Researcher: The target is the putative regulatory protein BCG9842_A0044, from Bacillaceae.

Target sequence: MNNNIHFVDIGFSNYVDAGKILTVNRPDSSPIKRSLQHAKEAGRFLDLTQGKKTRSIITQSSNTGLIFTASAVQTSTIMNRIRETEVKQSKRMAGKLIEKSVEVGNQ

Starting minibinder: DDDFEITTLRLTAKEVKDRRKFVEKVAEKMPSLSLENILQLLEKALEKLDESDADIVTLTMIDDNVTMTVSPAN

Predicted structure:
Amino acid sequence: MNNNIHFVDIGFSNYVDAGKILTVNRPDSSPIKRSLQHAKEAGRFLDLTQGKKTRSIITQSSNTGLIFTASAVQTSTIMNRIRETEVKQSKRMAGKLIEKSVEVGNQ
Amino acid sequence: DDDFEITTLRLTAKEVKDRRKFVEKVAEKMPSLSLENILQLLEKALEKLDESDADIVTLTMIDDNVTMTVSPAN
């Protein structure tokens, strides 16, 4: 199904496949709080905050249902990172050089 | 039933840099991944190890959803 994995950094060098992300939520919303409690009880919750304050809840698809992941990164930052991943892929498809995007992108 | 499959594979930087071993371990532990997916994981893992002093790459697969964590040994 997913031909390419596009990792998005969601804090502390934790990377998730952007193609599997359904929503990025604030942790204090009432619907998400109830869903989180249920997810924790069912073992469908992944805590990637390393003990820092949870600032976002990411819902991800899987073959058997939703996965909920807690991140210490703000929702707006994650959304920007997802958009950046989409822009990089579009530029690569438009003929952008691989050498710039992978090897030296952060030098 | 309620359980979805969770598979965790923890690899040292040396094991990731040994490309043959990385592919063999990931393919054995996570057979739902295509070779193309495994090579994409390898490329990203190498990139992140090169960017930092990280010593460990952890792949967590929940059903068909993969998460990668790069961390120091301690």

Modeller: All structures and binding effects here are predicted, not measured.

Researcher: Are the binder edits Asp2Gln, Asn65Gln and Met68Tyr, taken together, neutral for binding?

Modeller: No, they are predicted to be very detrimental, so the start remains our reference, the best design so far. There, binder Asn65 rests against target Lys20 and Ile67, Met68 lies against target Phe7 and Tyr15, and Asp2 has no lasting contact. The variant cannot be placed reliably, and no single edit can be blamed.

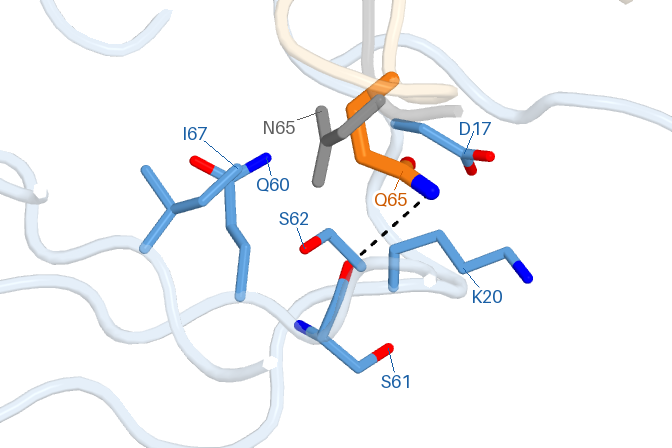
Asn65Gln, with the old side chain in gray, the new in orange, and target residues including Lys20, Ser61 and Ile67 in blue. Dashes in these pictures mark polar contacts in a single prediction; the text goes by what most predictions agree on, which may be fewer bonds.

Researcher: Do Asn37Glu, Glu47Tyr and Lys48Trp favour binding or disfavour it?

Modeller: They strongly disfavour it in the predictions. All lie in the binder's third helix, where Asn37 meets target Ile5, Lys48 meets target Tyr15, and Glu47 has no regular partner. The variant's placement is too uncertain to show what the new side chains do.

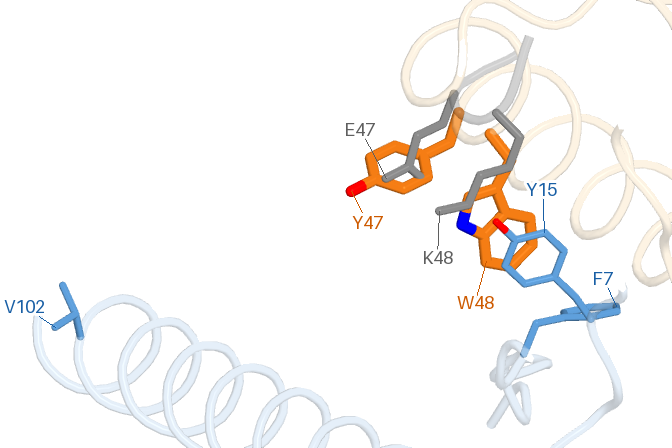
Lys48Trp and Glu47Tyr, with target Phe7, Tyr15 and Val102.

Researcher: Does Asp63Gly cost us anything in binding?

Modeller: No, it gains predicted binding and becomes the reference. In this binder loop, aspartate hydrogen-bonds to target Ser62 and Thr64, whereas glycine only grazes target Asn63 and Thr64. However, binder Asp64 gains a hydrogen bond from its backbone to target Asn63. Glycine's flexibility may let the loop settle more comfortably.

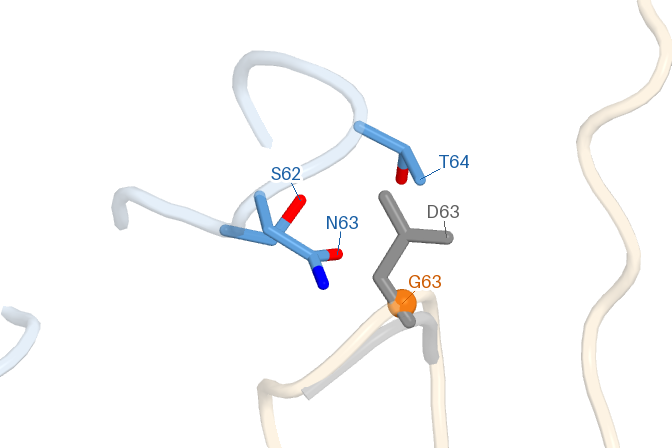
Asp63Gly, with target Ser62, Asn63 and Thr64.

Researcher: Is Ser52Lys a neutral change as far as binding goes?

Modeller: No, it is predicted to be beneficial, and it joins the reference. Serine, in the binder's third helix, makes no lasting contact, while the longer lysine just reaches target Asp9, Ser13 and Tyr15. Attraction to the negative Asp9 is a plausible reason.

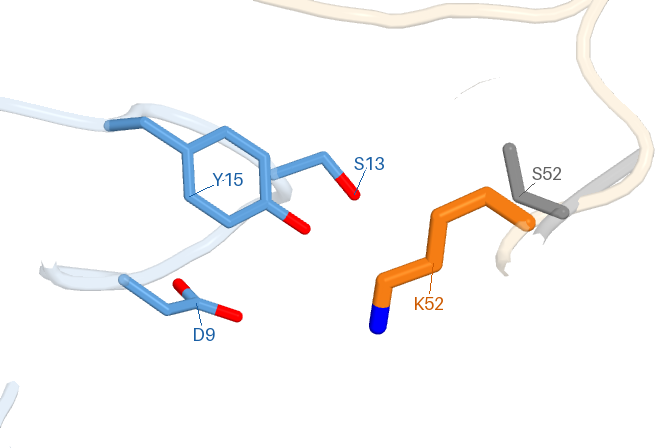
Ser52Lys, with target Asp9, Ser13 and Tyr15.

Researcher: Do Phe4Gln, Glu47Lys and Asn65Asp help binding or hinder it?

Modeller: They are predicted to hinder it and are dropped. Binder position 4 loses its packing against target Gly43 and Arg44, and position 47 has no steady partner either way. Binder Asp65 keeps a hydrogen bond to target Gln60 but brings negative charge near target Asp17, so repulsion may contribute.

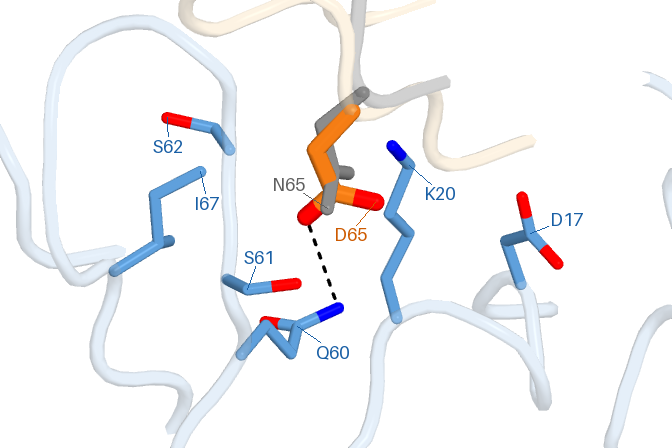
Asn65Asp, with target Asp17, Lys20, Gln60 and Ile67.

Researcher: Does Met68Glu cost us any binding?

Modeller: Yes, the predicted loss is large. Binder Met68, in the third strand, lies against target Phe7 and Tyr15 and pairs with the latter's backbone. With glutamate, no dependable arrangement emerges. Burying a charge against those aromatic rings is probably expensive.

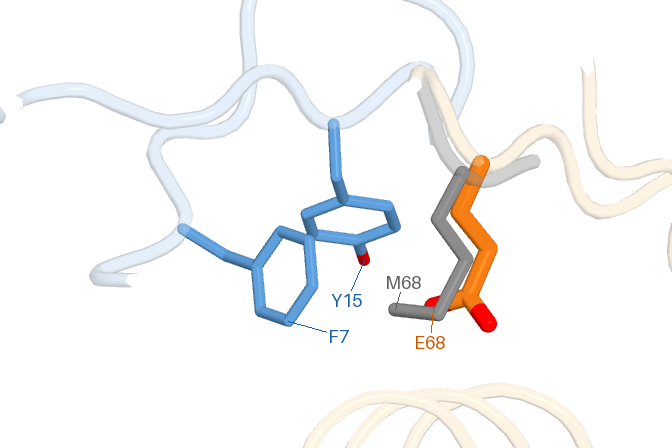
Met68Glu, with target Phe7 and Tyr15.

Researcher: Is the combination of Leu41Ile, Lys44Gly and Lys48Ala neutral?

Modeller: No, computed binding improves, and all three enter the reference. Binder Ile41 keeps the contacts with target Ile5 and Phe7, and Ala48 still meets target Tyr15. Gly44 gives up most contact with target Phe7 but removes a positive charge near target Arg92. That arginine now touches binder Glu43 and forms a salt bridge with binder Glu47. Better charge pairing may explain the gain, although binder Glu51 comes near the like charge of target Asp9.

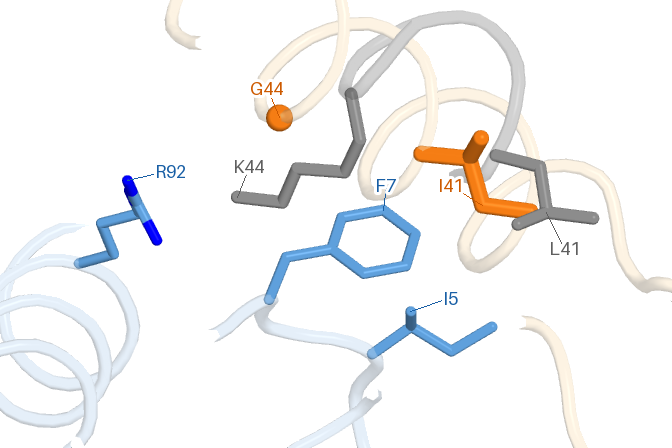
Leu41Ile and Lys44Gly, with target Ile5, Phe7 and Arg92.

Researcher: Does Phe4Ala favour binding or disfavour it?

Modeller: Neither, it seems from the predictions, so the reference keeps Phe4. Its ring lies against target Gly43 and Arg44, while alanine only brushes Arg44. That packing appears to contribute little.

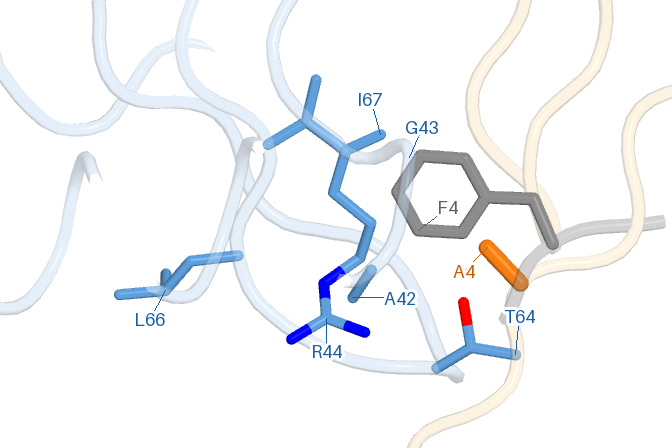
Phe4Ala, with target Gly43, Arg44 and Ile67.

Researcher: Is there a binding cost to Glu43Trp, Asn65His and Met68Tyr?

Modeller: Yes, a large one is predicted. Binder Trp43 loses the glutamate's salt bridge and packing with target Arg92. His65 still hydrogen-bonds to target Gln60, but no longer to the backbone of target Ser61. Tyr68 keeps methionine's partners, and binder Asp64 gains a salt bridge to target Lys20. The lost polar contacts may matter, but the edits' effects cannot be separated.

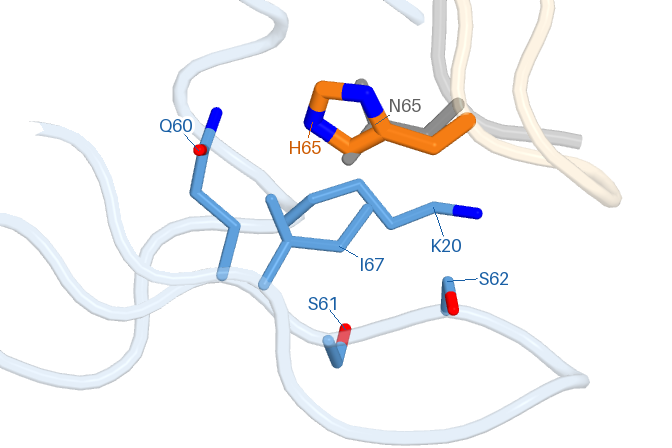
Asn65His, with target Lys20, Gln60, Ser61 and Ile67.

Researcher: Do Asp1Ser, Asp3Ala and Asn37Gln leave binding unchanged?

Modeller: No, they improve modelled binding, and this variant becomes the reference. Binder Gln37 stays against target Ile5 and, being longer, reaches the backbone of target Asn3 with a hydrogen bond. Neither binder aspartate has a lasting contact; Ser1 has none either, and Ala3 grazes target Arg44. The new bond or the reduced negative charge could be responsible.

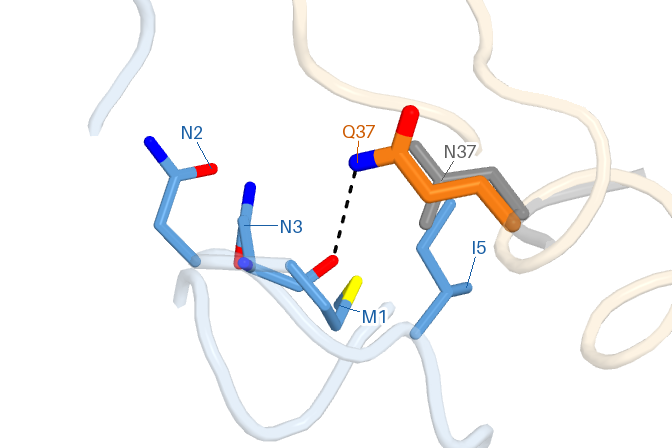
Asn37Gln, with target Asn3 and Ile5.

Researcher: Does Glu36Lys work for binding or against it?

Modeller: Neither, by the predictions, so it is not kept. Binder Glu36 only skims target Asn4 and Lys96. Lysine adds a hydrogen bond to Asn4, which perhaps offers little over bonding to water.

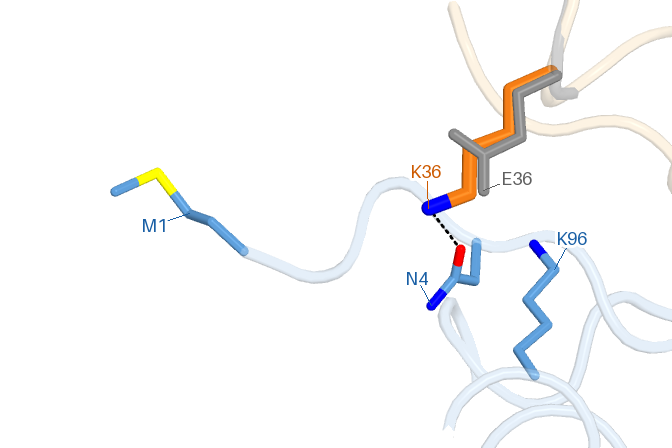
Glu36Lys, with target Met1, Asn4 and Lys96.

Researcher: Do we lose any binding with Gln37Leu, Asp64Thr and Val66Asp?

Modeller: Yes, a great deal of predicted binding, and the variant has no trustworthy placement. In the reference, binder Gln37 bonds to target Asn3, Asp64 bonds to target Asn63, and Val66 touches target Phe7. Leucine cannot make glutamine's hydrogen bond, and aspartate would put charge beside a hydrophobic ring; either could contribute.

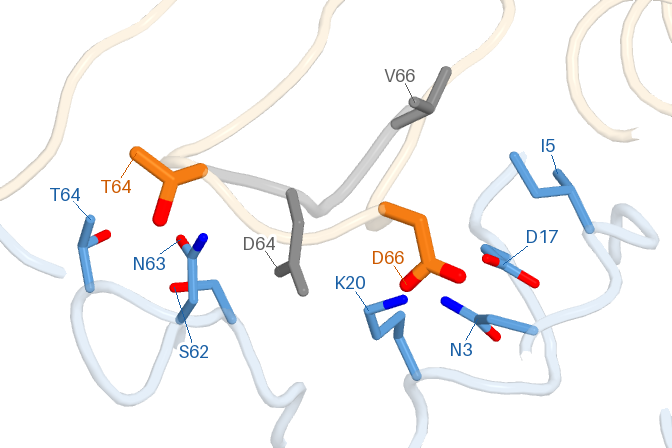
Val66Asp and Asp64Thr laid onto the reference's pose, with target Ile5, Lys20, Ser62 and Asn63.

Researcher: Are Gln37Thr, Glu43Trp and Asp64Phe neutral as a set?

Modeller: No, they are predicted to be detrimental. Binder Thr37, Trp43 and Phe64 still touch target Ile5, Arg92 and Asn63 respectively, but the old residues' hydrogen bonds and salt bridge are gone. Binder Gln40 also loses its bond to target Asn4. A new backbone bond from binder Gly63 to target Asn63 apparently fails to compensate.

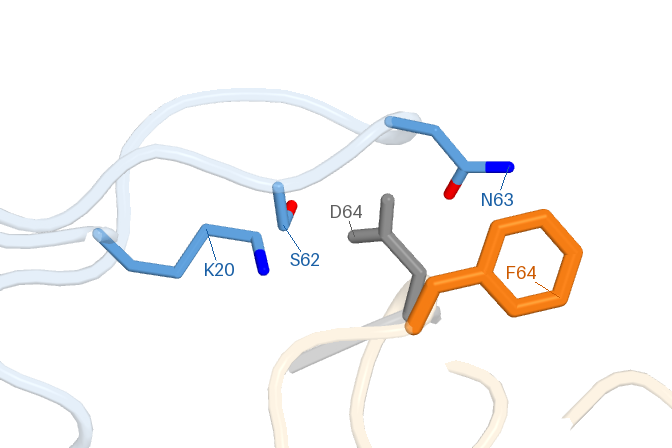
Asp64Phe, with target Lys20, Ser62 and Asn63.

Researcher: Does Glu47Asp favour binding or disfavour it?

Modeller: Neither, it seems: computed binding is about the same, and Glu47 stays. The binder's glutamate forms salt bridges with target Lys88 and Arg92, which the shorter aspartate loses. Those bridges may be dispensable, as solvent-exposed ones often are.

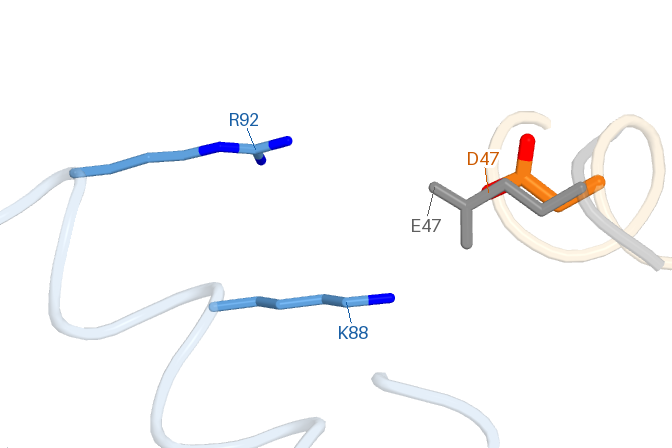
Glu47Asp, with target Lys88 and Arg92.

Researcher: Does Asp64Asn cost us anything?

Modeller: No cost; predicted binding holds, and the reference is unchanged. Both residues sit against target Ser62 and Asn63 and make the same hydrogen bonds with Asn63, so this binder loop position seems not to need a charge.

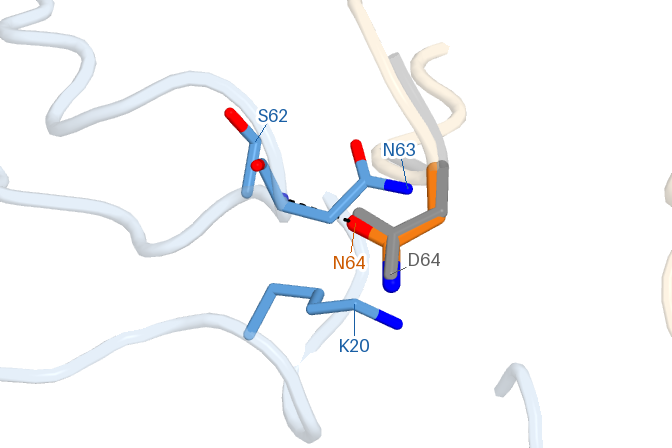
Asp64Asn, with target Lys20, Ser62 and Asn63.

Researcher: Is a variant with Glu47Ile, Ala48Gln and Asn65Tyr neutral for binding?

Modeller: No, it is predicted to be much worse. Binder Ile47 loses the salt bridges, though aspartate does so harmlessly. Gln48 hydrogen-bonds to target Tyr15, while binder Glu51 stops doing so. Tyr65 reaches target Leu46 and Thr69 but gives up target Lys20 and the backbone of Ser61. Bulk at 65 may fit poorly, though no variant tests it alone.

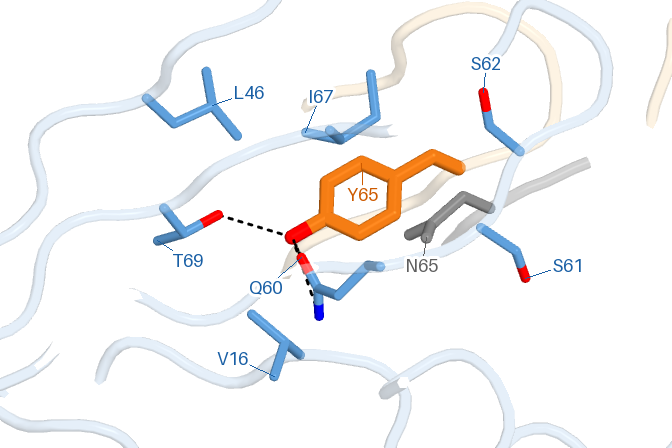
Asn65Tyr, with target Leu46, Gln60, Ser61, Ile67 and Thr69.

Researcher: Does Lys52Gln strengthen binding or weaken it?

Modeller: Neither, as modelled, so Lys52 remains. The binder's lysine here forms a salt bridge with target Asp9, whereas glutamine hydrogen-bonds to target Asp9, Ser13 and Tyr15. Reach and polarity may therefore matter more than positive charge.

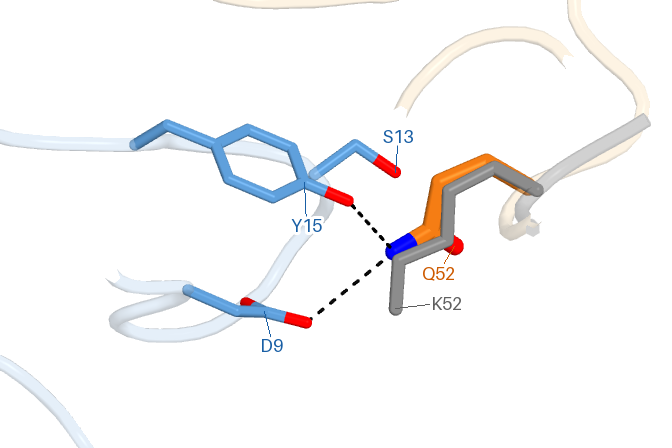
Lys52Gln, with target Asp9, Ser13 and Tyr15.

Researcher: Do Ala48Leu, Ile62Glu and Thr67Ile cost us binding?

Modeller: Yes, predicted binding falls. Binder Leu48 still meets target Tyr15, and binder Ile67 keeps target Val16 while adding target Leu48. In the binder's second strand, Glu62 trades hydrophobic contact with target Ile67 for hydrogen bonds to target Ser62 and Thr64. Farther away, binder Gln37 and Ile41 lose hold of target Ile5, suggesting a wider disturbance.

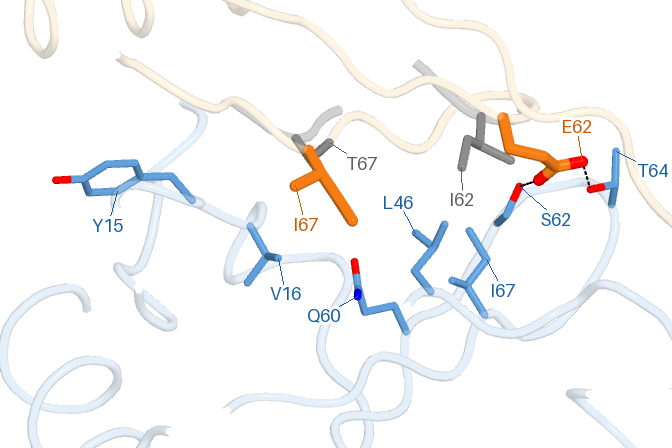
Thr67Ile and Ile62Glu, with target Val16, Ser62, Thr64 and Ile67.

Researcher: Which design comes out best overall?

Modeller: The reference carrying Asp1Ser, Asp3Ala, Asn37Gln, Leu41Ile, Lys44Gly, Lys48Ala, Ser52Lys and Asp63Gly. It is predicted to bind far better than the start, with a confidently modelled interface.

Its sequence: SDAFEITTLRLTAKEVKDRRKFVEKVAEKMPSLSLEQILQILEGALEALDEKDADIVTLTMIGDNVTMTVSPAN

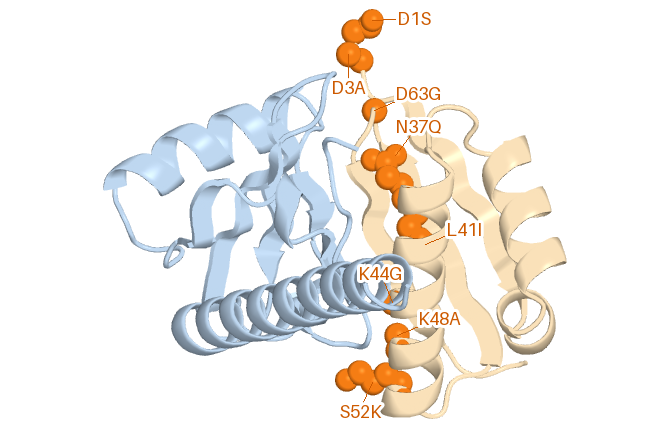
The whole final complex, with the target in pale blue, the binder in pale orange and side chains that differ from the start as orange spheres.

Researcher: What does this target want from a binder?

Modeller: The predictions favour a strand that pairs, through binder Met68 and Val70, with the backbone of target Tyr15 and Ser13. Alongside it, hydrophobic side chains at binder positions 41, 48, 66 and 68 cover target Ile5, Phe7 and Tyr15. Single edits support glycine at binder position 63 and a long polar residue, lysine or glutamine, at 52.

Combined edits suggest, less firmly, that the binder does well with glutamine at 37 and asparagine at 65 for bonding to the target's backbone, isoleucine at 62, and glutamate at 43 with no positive charge at 44, near target Arg92. Binder positions 4, 36, 47 and 64 tolerate the single edits tried.

The clearest thing to avoid is glutamate at binder position 68. Acidic residues at 62, 65 or 66, tryptophan at 43, and rings at 65 or 68 appear only in variants predicted to bind worse, though always alongside other edits.